Mutating a nanobody against a Rhodopseudomonas DUF1488 protein

The site on this DUF1488 domain-containing protein from Rhodopseudomonas posed a problem of mixed chemistry. Hydrophobic side chains lay among acidic and polar groups, on a surface made partly of helix and partly of loops. A binder had to cover the nonpolar patches without leaving polar groups stripped of water and short of partners. The candidate was a nanobody (VHH) of 122 residues.

Target sequence: MTFTSGKFRGYDGDRSVVLFSMMDDYTEVPCAISSDAMDFLDGAKRTPAAQREQQFMRLRASIEQRAEHKFVHAELEGNPAGVILRSIDFR

Starting nanobody sequence: QVQLVESGGGVVQAGGSLRLSCAASGSDFILGIMAWYRQAPGNVRRLVAAISADGGNKNYEDSVRGRFTISRDNAENTVSLQMNSLKPEDTAIYYCNVYPKYPGSSRYSASWGQGTQVTVSS

In silico complex, binder last:
Amino acid sequence: MTFTSGKFRGYDGDRSVVLFSMMDDYTEVPCAISSDAMDFLDGAKRTPAAQREQQFMRLRASIEQRAEHKFVHAELEGNPAGVILRSIDFR
Amino acid sequence: QVQLVESGGGVVQAGGSLRLSCAASGSDFILGIMAWYRQAPGNVRRLVAAISADGGNKNYEDSVRGRFTISRDNAENTVSLQMNSLKPEDTAIYYCNVYPKYPGSSRYSASWGQGTQVTVSS
Repeated sequence: MTFTSGKFRGYDGDRSVVLFSMMDDYTEVPCAISSDAMDFLDGAKRTPAAQREQQFMRLRASIEQRAEHKFVHAELEGNPAGVILRSIDFR
Repeated sequence: QVQLVESGGGVVQAGGSLRLSCAASGSDFILGIMAWYRQAPGNVRRLVAAISADGGNKNYEDSVRGRFTISRDNAENTVSLQMNSLKPEDTAIYYCNVYPKYPGSSRYSASWGQGTQVTVSS
């Protein structure tokens, strides 16, 4: 495996995403996952904002594995370019 | 294992052009994303441009969009970066990066070139 865990950067309520990063040997890849995607993975509904960090940490391995897959297939978005995960990415 | 050989760096005046090239060699791998990163003195290595396996999806750092063009030749397993309208802030070590997938593996491994220096003088 090339990527390791980076930082949990926070929950962005306006965009309804958790922001995080992944590290490879020399770089930090910016990433986001939608709150809906996390609830889907977790079997939850409407997880409170205060619980989003715990939820992310619980799901972290699955989230990061999917993010790595999108990165190596050049499924990048945003500026700076990074990975955004949505519910469709886990079906 | 894949081996990467970069070429094309050098010293150029502001406004000039350079073309970087990186050839991947070895056997029994498939390349997905191919990318160029750069690292200026005192900074982290940052993505400059990336290109998908079929060449249909290209991504650029904002500061180089419109000036740099990434391309690939899948018959030669080569990725190139055409750099036009170069500025002093483009001065950095440029690294070629790929993530090969080998038969029977579910994982990807980063492979990095040794880096090639680009210096843009004012």

Binding was never measured; every structure and outcome here came from a predictive model. Residues are numbered sequentially along each chain, not by an antibody convention.

In the starting model, Ile33 of the nanobody's CDR1 lay against target Val72 and Ala74 and made a backbone-to-backbone hydrogen bond with Val72. In CDR3, Tyr99 occupied a patch around target Phe3 and Phe71, Arg107 touched target Met1, and Tyr108 touched target Val72. The framework also took part: Tyr37, Arg45 and Trp112 together covered target Tyr26 and Thr27, and Asp62 hydrogen-bonded to target Asn79. Each mutant was made from, and compared with, the best design so far, called the reference.

1. The first mutant combined Ile51 to Ser and Asn59 to Asp in CDR2 with Arg107 to His in CDR3. Ile51 had grazed target Ala74, Asn59 had grazed target Leu76 and Ala81, and Arg107 had rested on target Met1. Introduced together, the mutations were a large setback for predicted binding. The model could not place the mutant reliably. Ile51 usually points into a nanobody's core, so serine may have loosened CDR2, but the three effects could not be separated.

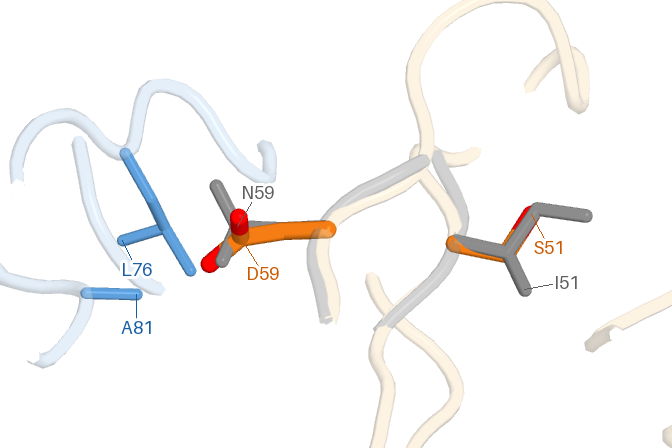
Asn59 to Asp and Ile51 to Ser, laid onto the reference pose near target Leu76 and Ala81, with old side chains in gray, new ones in orange and target residues in blue. Each close-up shows one of several predicted models, with close polar atoms joined by dashes; only those that persist from model to model count as bonds in the text.

2. Tyr108 to Ile replaced a CDR3 ring that had leaned against target Val72. The mutation was computed to destabilize the complex, and no dependable pose emerged. Isoleucine is hydrophobic and might seem a natural partner for valine, so the result suggested that hydrophobicity alone was insufficient and that the reach or flat face of tyrosine mattered.

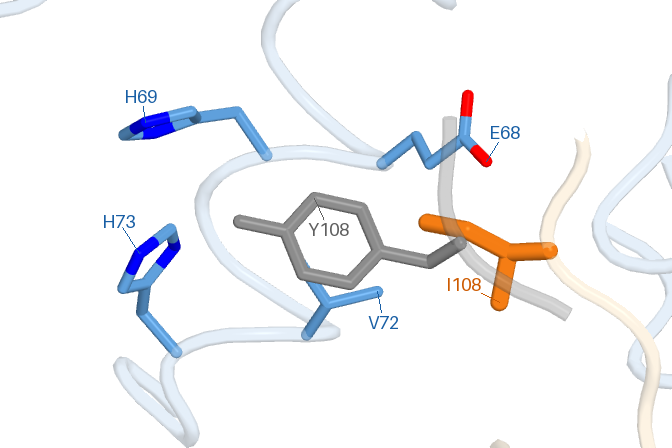
Tyr108 to Ile beside target Glu68, His69, Val72 and His73.

3. Ser52 to Pro altered a CDR2 residue that had made only glancing contact with target Ala74. It greatly weakened predicted binding and left the nanobody's position uncertain. Proline lacks both the hydroxyl and the backbone NH of serine, and it restricts backbone rotation. The cost probably arose in the shape of the loop, since there was little direct contact to lose.

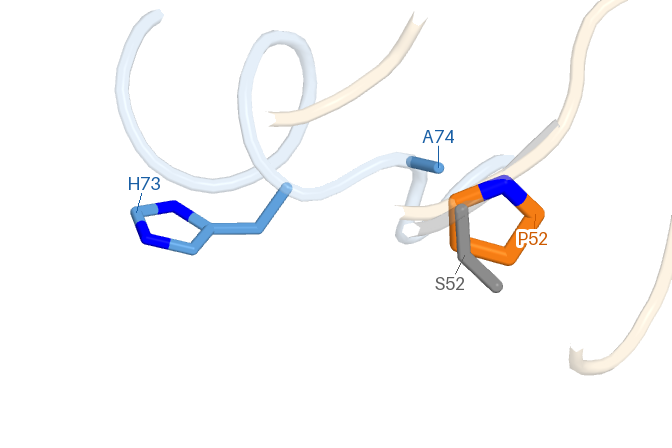
Ser52 to Pro, overlaid on the reference pose near target His73 and Ala74.

4. Asn57 to Asp in CDR2 was combined with Tyr99 to Met and Tyr108 to Phe in CDR3. Asn57 had brushed target Ala74, and Tyr108 had touched target Val72. Tyr99 had contacted target Thr2, Phe3, Phe71 and Val72 and hydrogen-bonded to target Asp24. For modelled binding, the combination was highly detrimental, and it yielded no trustworthy complex. Removing the well-connected ring at 99 was a plausible cause, although the added charge at 57 or the missing hydroxyl at 108 could also have contributed.

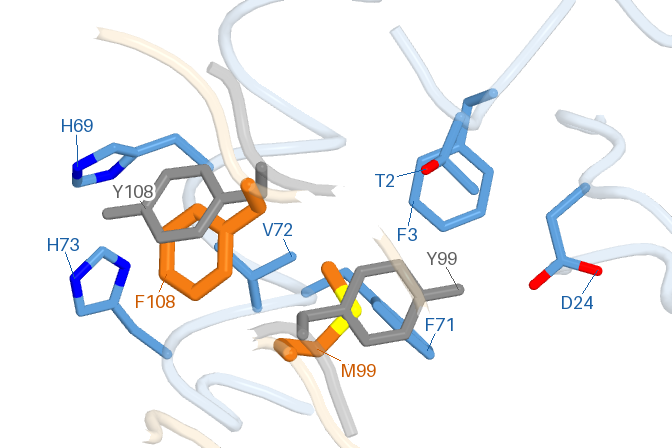
Tyr108 to Phe and Tyr99 to Met, overlaid on the reference pose with target Thr2, Phe3, Asp24, His69, Phe71, Val72 and His73.

5. Arg107 to Gly removed the CDR3 side chain that had lain against target Met1. The mutant's expected affinity trailed that of the reference, and its placement was unresolved. Glycine offers neither a packing surface nor a positive charge to complement the site's acidic groups. It may also have made CDR3 more flexible and so more costly to order on binding.

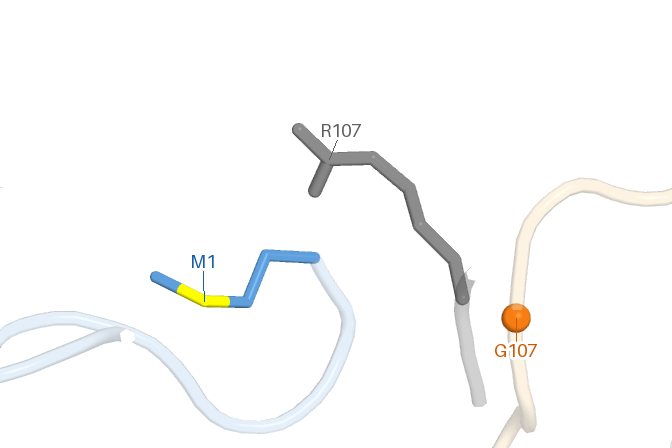
Arg107 to Gly beside target Met1.

6. Tyr99 to Asn, Arg107 to Pro and Tyr108 to Phe were made together in CDR3. The original residues had touched, respectively, the target's Phe3 and Phe71 patch with neighboring Asp24, its Met1 and its Val72. In this nanobody the set was a predicted setback for binding. No credible pose was found. Lost aromatic surface at 99 and a constrained backbone at 107 were both reasonable explanations, but neither was isolated.

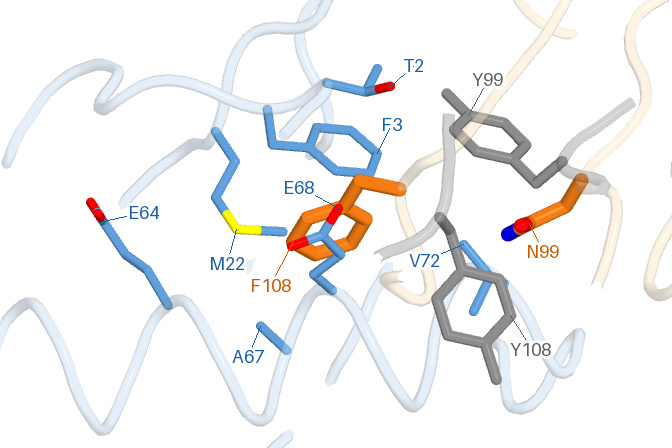
Tyr108 to Phe and Tyr99 to Asn, overlaid on the reference pose with target Thr2, Phe3, Met22, Glu64, Ala67, Glu68 and Val72.

7. Tyr99 to Phe kept the ring that had met target Thr2, Phe3, Phe71 and Val72 but removed the hydroxyl, the likely donor to target Asp24. The computed outcome was a greatly destabilized complex, with no well-defined arrangement of the partners. A wholly nonpolar ring evidently served poorly here, perhaps because it shielded the Asp24 carboxylate from water while offering nothing polar in return.

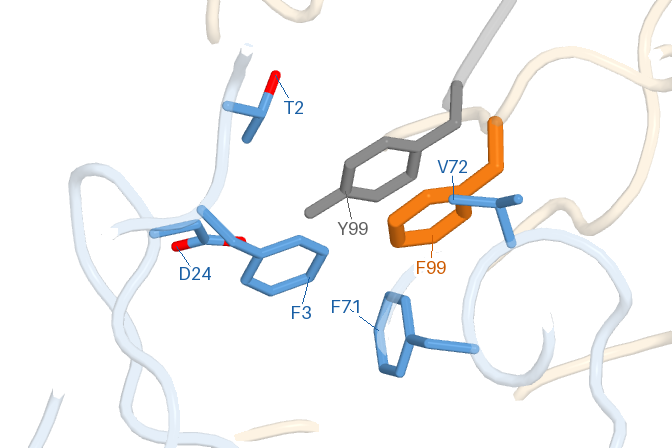
Tyr99 to Phe, overlaid on the reference pose with target Thr2, Phe3, Asp24, Phe71 and Val72.

8. Tyr108 to Gln exchanged the ring beside target Val72 for a flexible amide. This weakened binding in the prediction, and the mutant could not be docked with confidence. Both a branched hydrocarbon and a neutral polar side chain had now fallen short of tyrosine, consistent with a preference for a larger residue that could spread over the target helix.

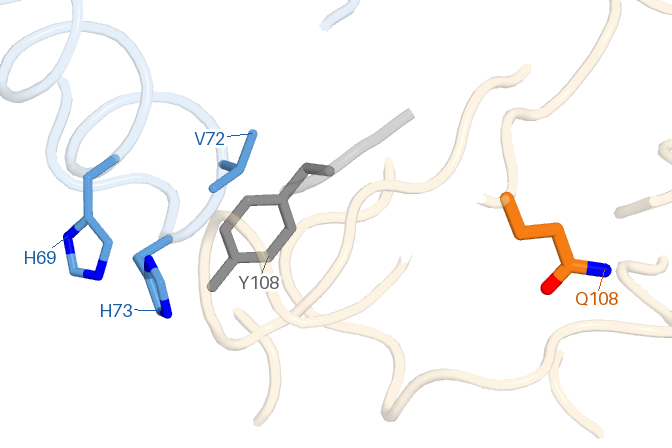
Tyr108 to Gln, overlaid on the reference pose near target His69, Val72 and His73.

9. Gly32 to Glu added a side chain in CDR1, where glycine had only skimmed target Val72. For predicted binding, the mutation was beneficial. Glu32 lightly touched target Val72 and His73, while nanobody Asn57 settled against target Ala74. Such light contact did not fully explain the gain; replacing glycine may have steadied the backbone next to Ile33. This mutant became the reference.

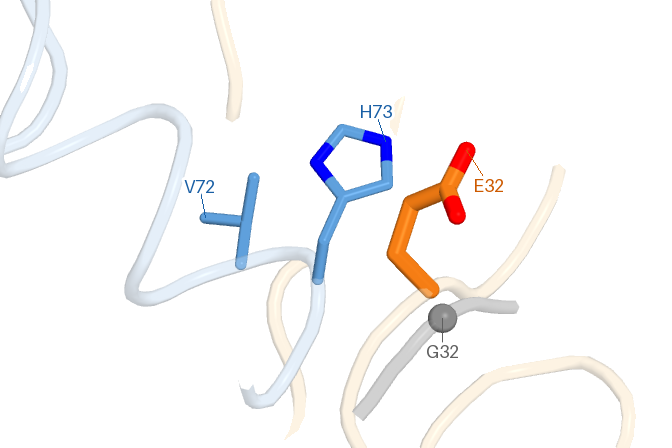
Gly32 to Glu beside target Val72 and His73.

10. Ser52 to Asn enlarged a CDR2 residue that lay just within reach of target His73 and Ala74. The modelled affinity fell far below that of the reference, and no reliable pose remained. Asparagine, unlike proline, preserves the backbone NH and can hydrogen-bond through its side chain. The two results together suggested that the small size or particular hydroxyl geometry of serine suited this spot.

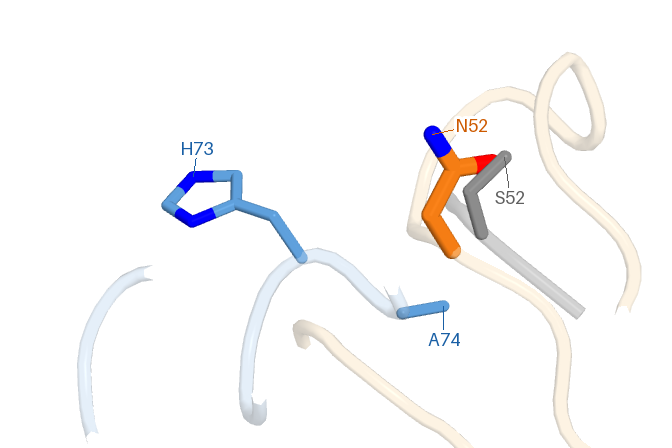
Ser52 to Asn beside target His73 and Ala74.

11. Ile33 to Glu changed a CDR1 residue that had nestled against target Phe71, Val72 and Ala74 and shared a backbone hydrogen bond with Val72. Introduced into the reference, it was a severe setback for computed binding. The model no longer located the nanobody with any certainty. Burying a carboxylate among these nonpolar side chains would probably have cost much of its hydration, with no positive partner to compensate.

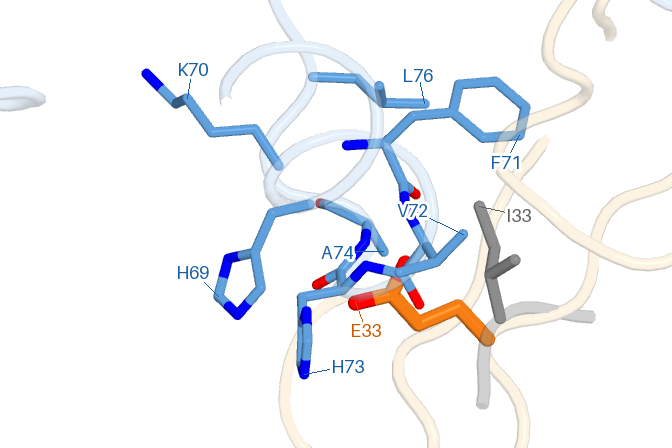
Ile33 to Glu, overlaid on the reference pose with target His69, Lys70, Phe71, Val72, His73, Ala74 and Leu76.

12. Ala50 to Trp replaced a methyl group at the start of CDR2 that had just reached target Leu76. The mutation was predicted to destabilize the complex greatly, and it gave no convincing pose. Although tryptophan can pack well against leucine, there was probably too little room for an indole between the nanobody's sheet and the target loop.

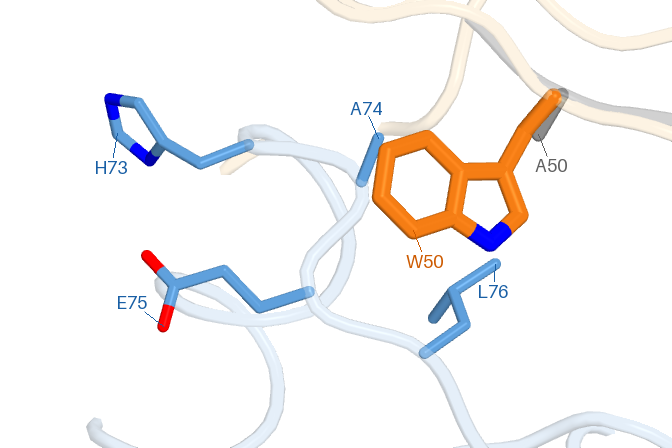
Ala50 to Trp, overlaid on the reference pose near target His73, Ala74, Glu75 and Leu76.

13. Asn57 to Val altered the CDR2 residue that now rested on target Ala74. It sharply weakened expected binding, leaving the geometry of the complex in doubt. Valine is similar in size but branches close to the backbone and has no side-chain hydrogen bond donor. The neutral amide may have been better suited to the exposed target backbone around Ala74.

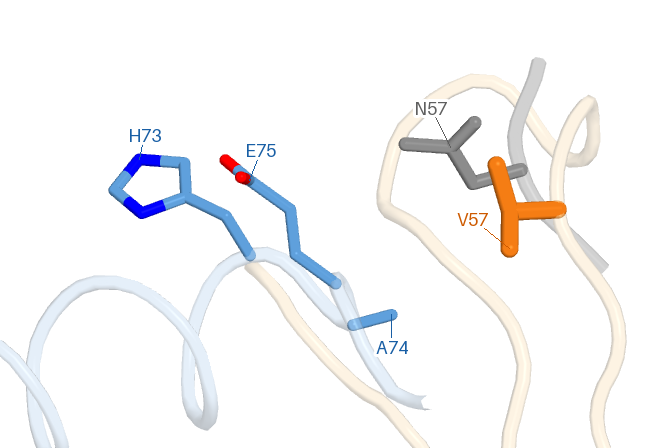
Asn57 to Val beside target His73, Ala74 and Glu75.

14. Tyr99 to Asn, Tyr108 to Thr and Ala110 to Lys were combined in CDR3. Tyr99 had covered target Thr2, Phe3, Phe71 and Val72 and bonded to target Asp24. Tyr108 had touched target Val72 and made a backbone hydrogen bond to target Thr2, while Ala110 had grazed target Thr2 and Asp24. For binding, the set was computed to be highly detrimental, and no secure placement was obtained. Losing both rings probably removed much nonpolar contact, though the lysine may have shared the blame.

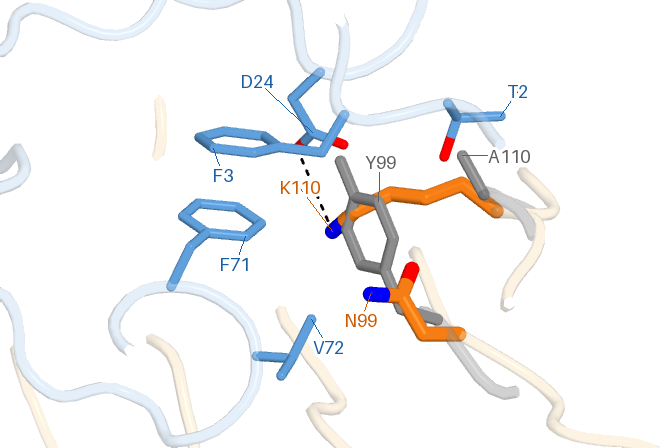
Tyr99 to Asn and Ala110 to Lys with target Thr2, Phe3, Asp24, Phe71 and Val72.

15. Phe29 to Ala in CDR1 accompanied Tyr99 to His in CDR3. Phe29 had made no persistent target contact, whereas Tyr99 had spanned target Thr2, Phe3, Asp24, Phe71 and Val72. The predicted affinity of this mutant exceeded that of the reference. His99 gave up the Thr2 contact but still met target Phe3, Phe71 and Val72 and hydrogen-bonded to Asp24, while Ala29 stayed clear of the target. Elsewhere, Glu32 closed on target Val72, Asn57 bonded to the backbone of target His73, and Tyr108 reached target Glu68. Histidine, like tyrosine and unlike phenylalanine, combines a ring with polarity, which may explain its fit. An indirect contribution from Ala29 could not be excluded, and both mutations passed into the new reference.

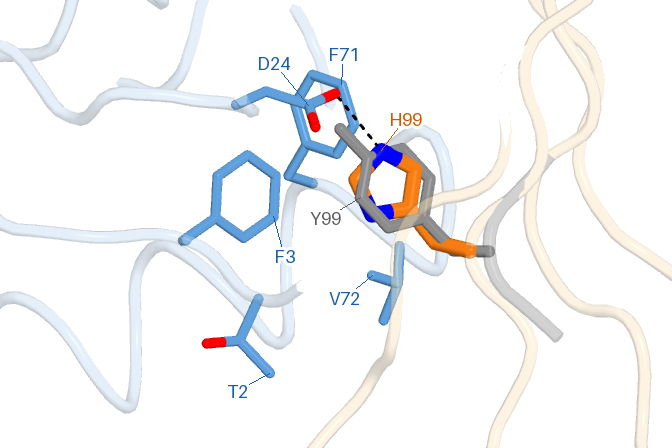
Tyr99 to His with target Thr2, Phe3, Asp24, Phe71 and Val72.

16. His99 to Ser was paired with Ser109 to Tyr, both in CDR3. His99 had contacted target Phe3, Phe71, Val72 and Asp24, and Ser109 had brushed target Met1 and Thr2. Introduced together, they were a major setback for modelled binding, and the pose became indeterminate. Serine was probably too small to cover the hydrophobic patch, while tyrosine at 109 may have crowded the target's N terminus. Either could have caused the loss.

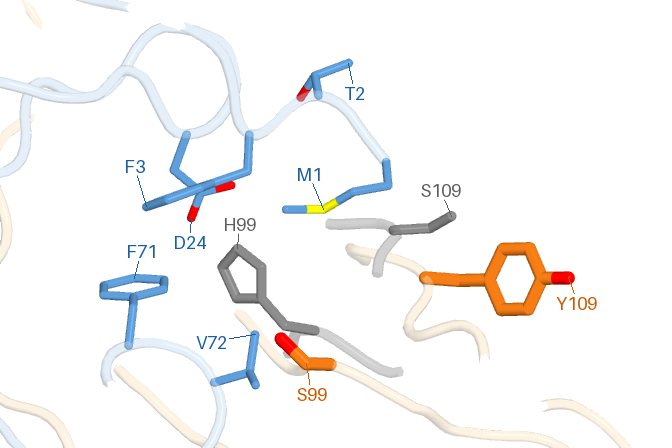
His99 to Ser and Ser109 to Tyr with target Met1, Thr2, Phe3, Asp24, Phe71 and Val72.

17. Leu31 to Ile in CDR1 was combined with Lys101 to Arg and Tyr108 to Arg in CDR3. Neither Leu31 nor Lys101 had touched the target consistently, but Tyr108 had lain against target Glu68 and Val72. The computed outcome was a more stable complex. Arg108 kept the Val72 contact, presumably helped by its length, and made a backbone hydrogen bond to target Thr2. Ile31 and Arg101 formed no lasting contacts, and His99 lost its hydrogen bond to target Asp24, which was therefore apparently dispensable in this setting. The contacts did not reveal the source of the gain. All three mutations were carried into the reference.

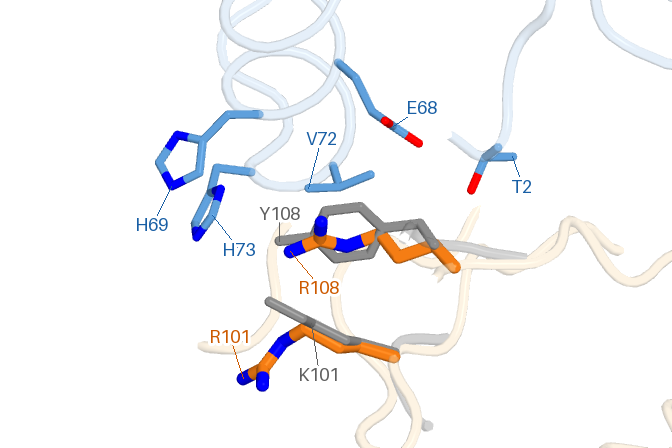
Tyr108 to Arg and Lys101 to Arg with target Thr2, Glu68, His69, Val72 and His73.

18. Ile33 to Arg in CDR1 was made with Ala110 to Leu in CDR3. Ile33 had fitted against target Phe71, Val72 and Ala74, and Ala110 had grazed target Thr2 and Asp24. The pair greatly weakened predicted binding, and the nanobody shifted on the target. Arg33 retained the Phe71 and Val72 contacts and the backbone hydrogen bond but lost Ala74, while Leu110 only brushed target Met1 and Thr2. In the framework, Tyr37 left target Thr27 to bond with target Asp24, and Val44 met target Tyr26. Asp62 no longer lay against target Asn79, nor His99 against target Phe3. As with glutamate, a charge at 33 probably suited the nonpolar patch poorly, although the bulkier Leu110 could also have displaced the nanobody.

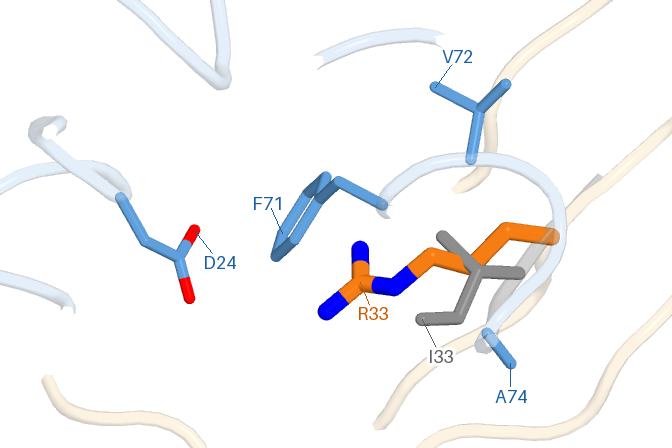
Ile33 to Arg with target Asp24, Phe71, Val72 and Ala74.

19. Arg108 to Tyr restored the original CDR3 residue in place of an arginine that had touched target Val72 and made a backbone hydrogen bond to target Thr2. For predicted binding, the mutation was beneficial, and the mutant became the reference. Tyr108 lay against Val72 without the bond to Thr2, suggesting that a rigid ring covered this surface better than a flexible chain. The result also implied that the gain in mutant 17 had come from Ile31, Arg101 or both, despite the arginine at 108.

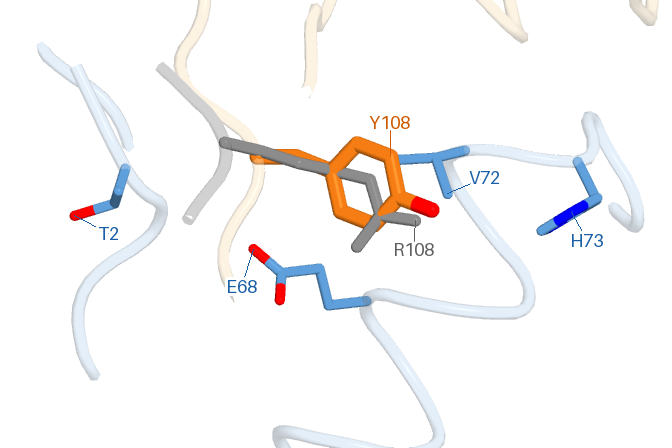
Arg108 to Tyr with target Thr2, Glu68, Val72 and His73.

Mutant 19 was the best design overall, with a confidently modelled interface and far better predicted binding than the start. It carried Phe29 to Ala, Leu31 to Ile, Gly32 to Glu, Tyr99 to His and Lys101 to Arg.

Final nanobody sequence: QVQLVESGGGVVQAGGSLRLSCAASGSDAIIEIMAWYRQAPGNVRRLVAAISADGGNKNYEDSVRGRFTISRDNAENTVSLQMNSLKPEDTAIYYCNVHPRYPGSSRYSASWGQGTQVTVSS

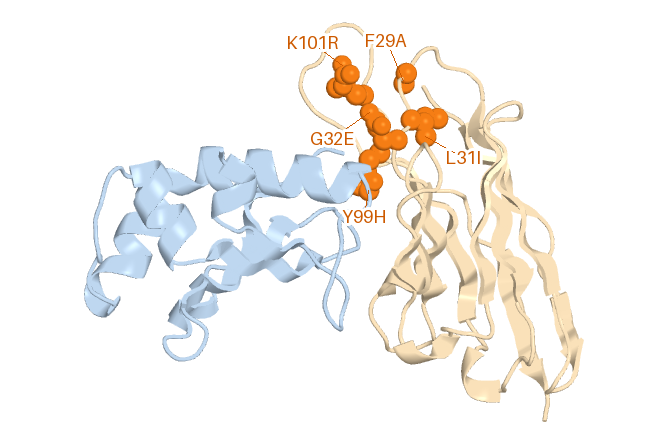
The whole final complex, with the target in pale blue, the nanobody in pale orange and the side chains that differ from the start as orange spheres.

At the center of this site, the predictions favored close coverage of target Phe3, Phe71, Val72 and Ala74. The nanobody supplied it with hydrophobic Ile33, whose backbone also bonded to Val72, a polar aromatic ring at 99, and tyrosine at 108. Histidine occupied position 99 in the final design, without a hydrogen bond to target Asp24.

Around that center, the models favored polar side chains with matching partners. Glu32 lay against target His73, Asn57 and Asn59 bonded to the backbone of target His73 and Leu76 respectively, and Asp62 bonded to target Asn79. Long, positive Arg107 touched target Thr2, bonded to the backbone of target Phe3 and formed a salt bridge with target Glu68, while the backbone of Ala110 paired with that of target Met1. Framework Tyr37, Arg45 and Trp112 covered target Tyr26 and Thr27, although these positions were never varied.

The predictions disfavored charge at nanobody position 33, bulk at 50, proline or asparagine in place of Ser52, valine at 57, phenylalanine at 99, glycine at 107, and isoleucine, glutamine or arginine in place of Tyr108. Non-aromatic residues at 99 also fared poorly, though they were tested only alongside other mutations. What the models favored overall was a snug, uncharged center, small residues at 50 and 52, and a rim able to satisfy the target's polar groups.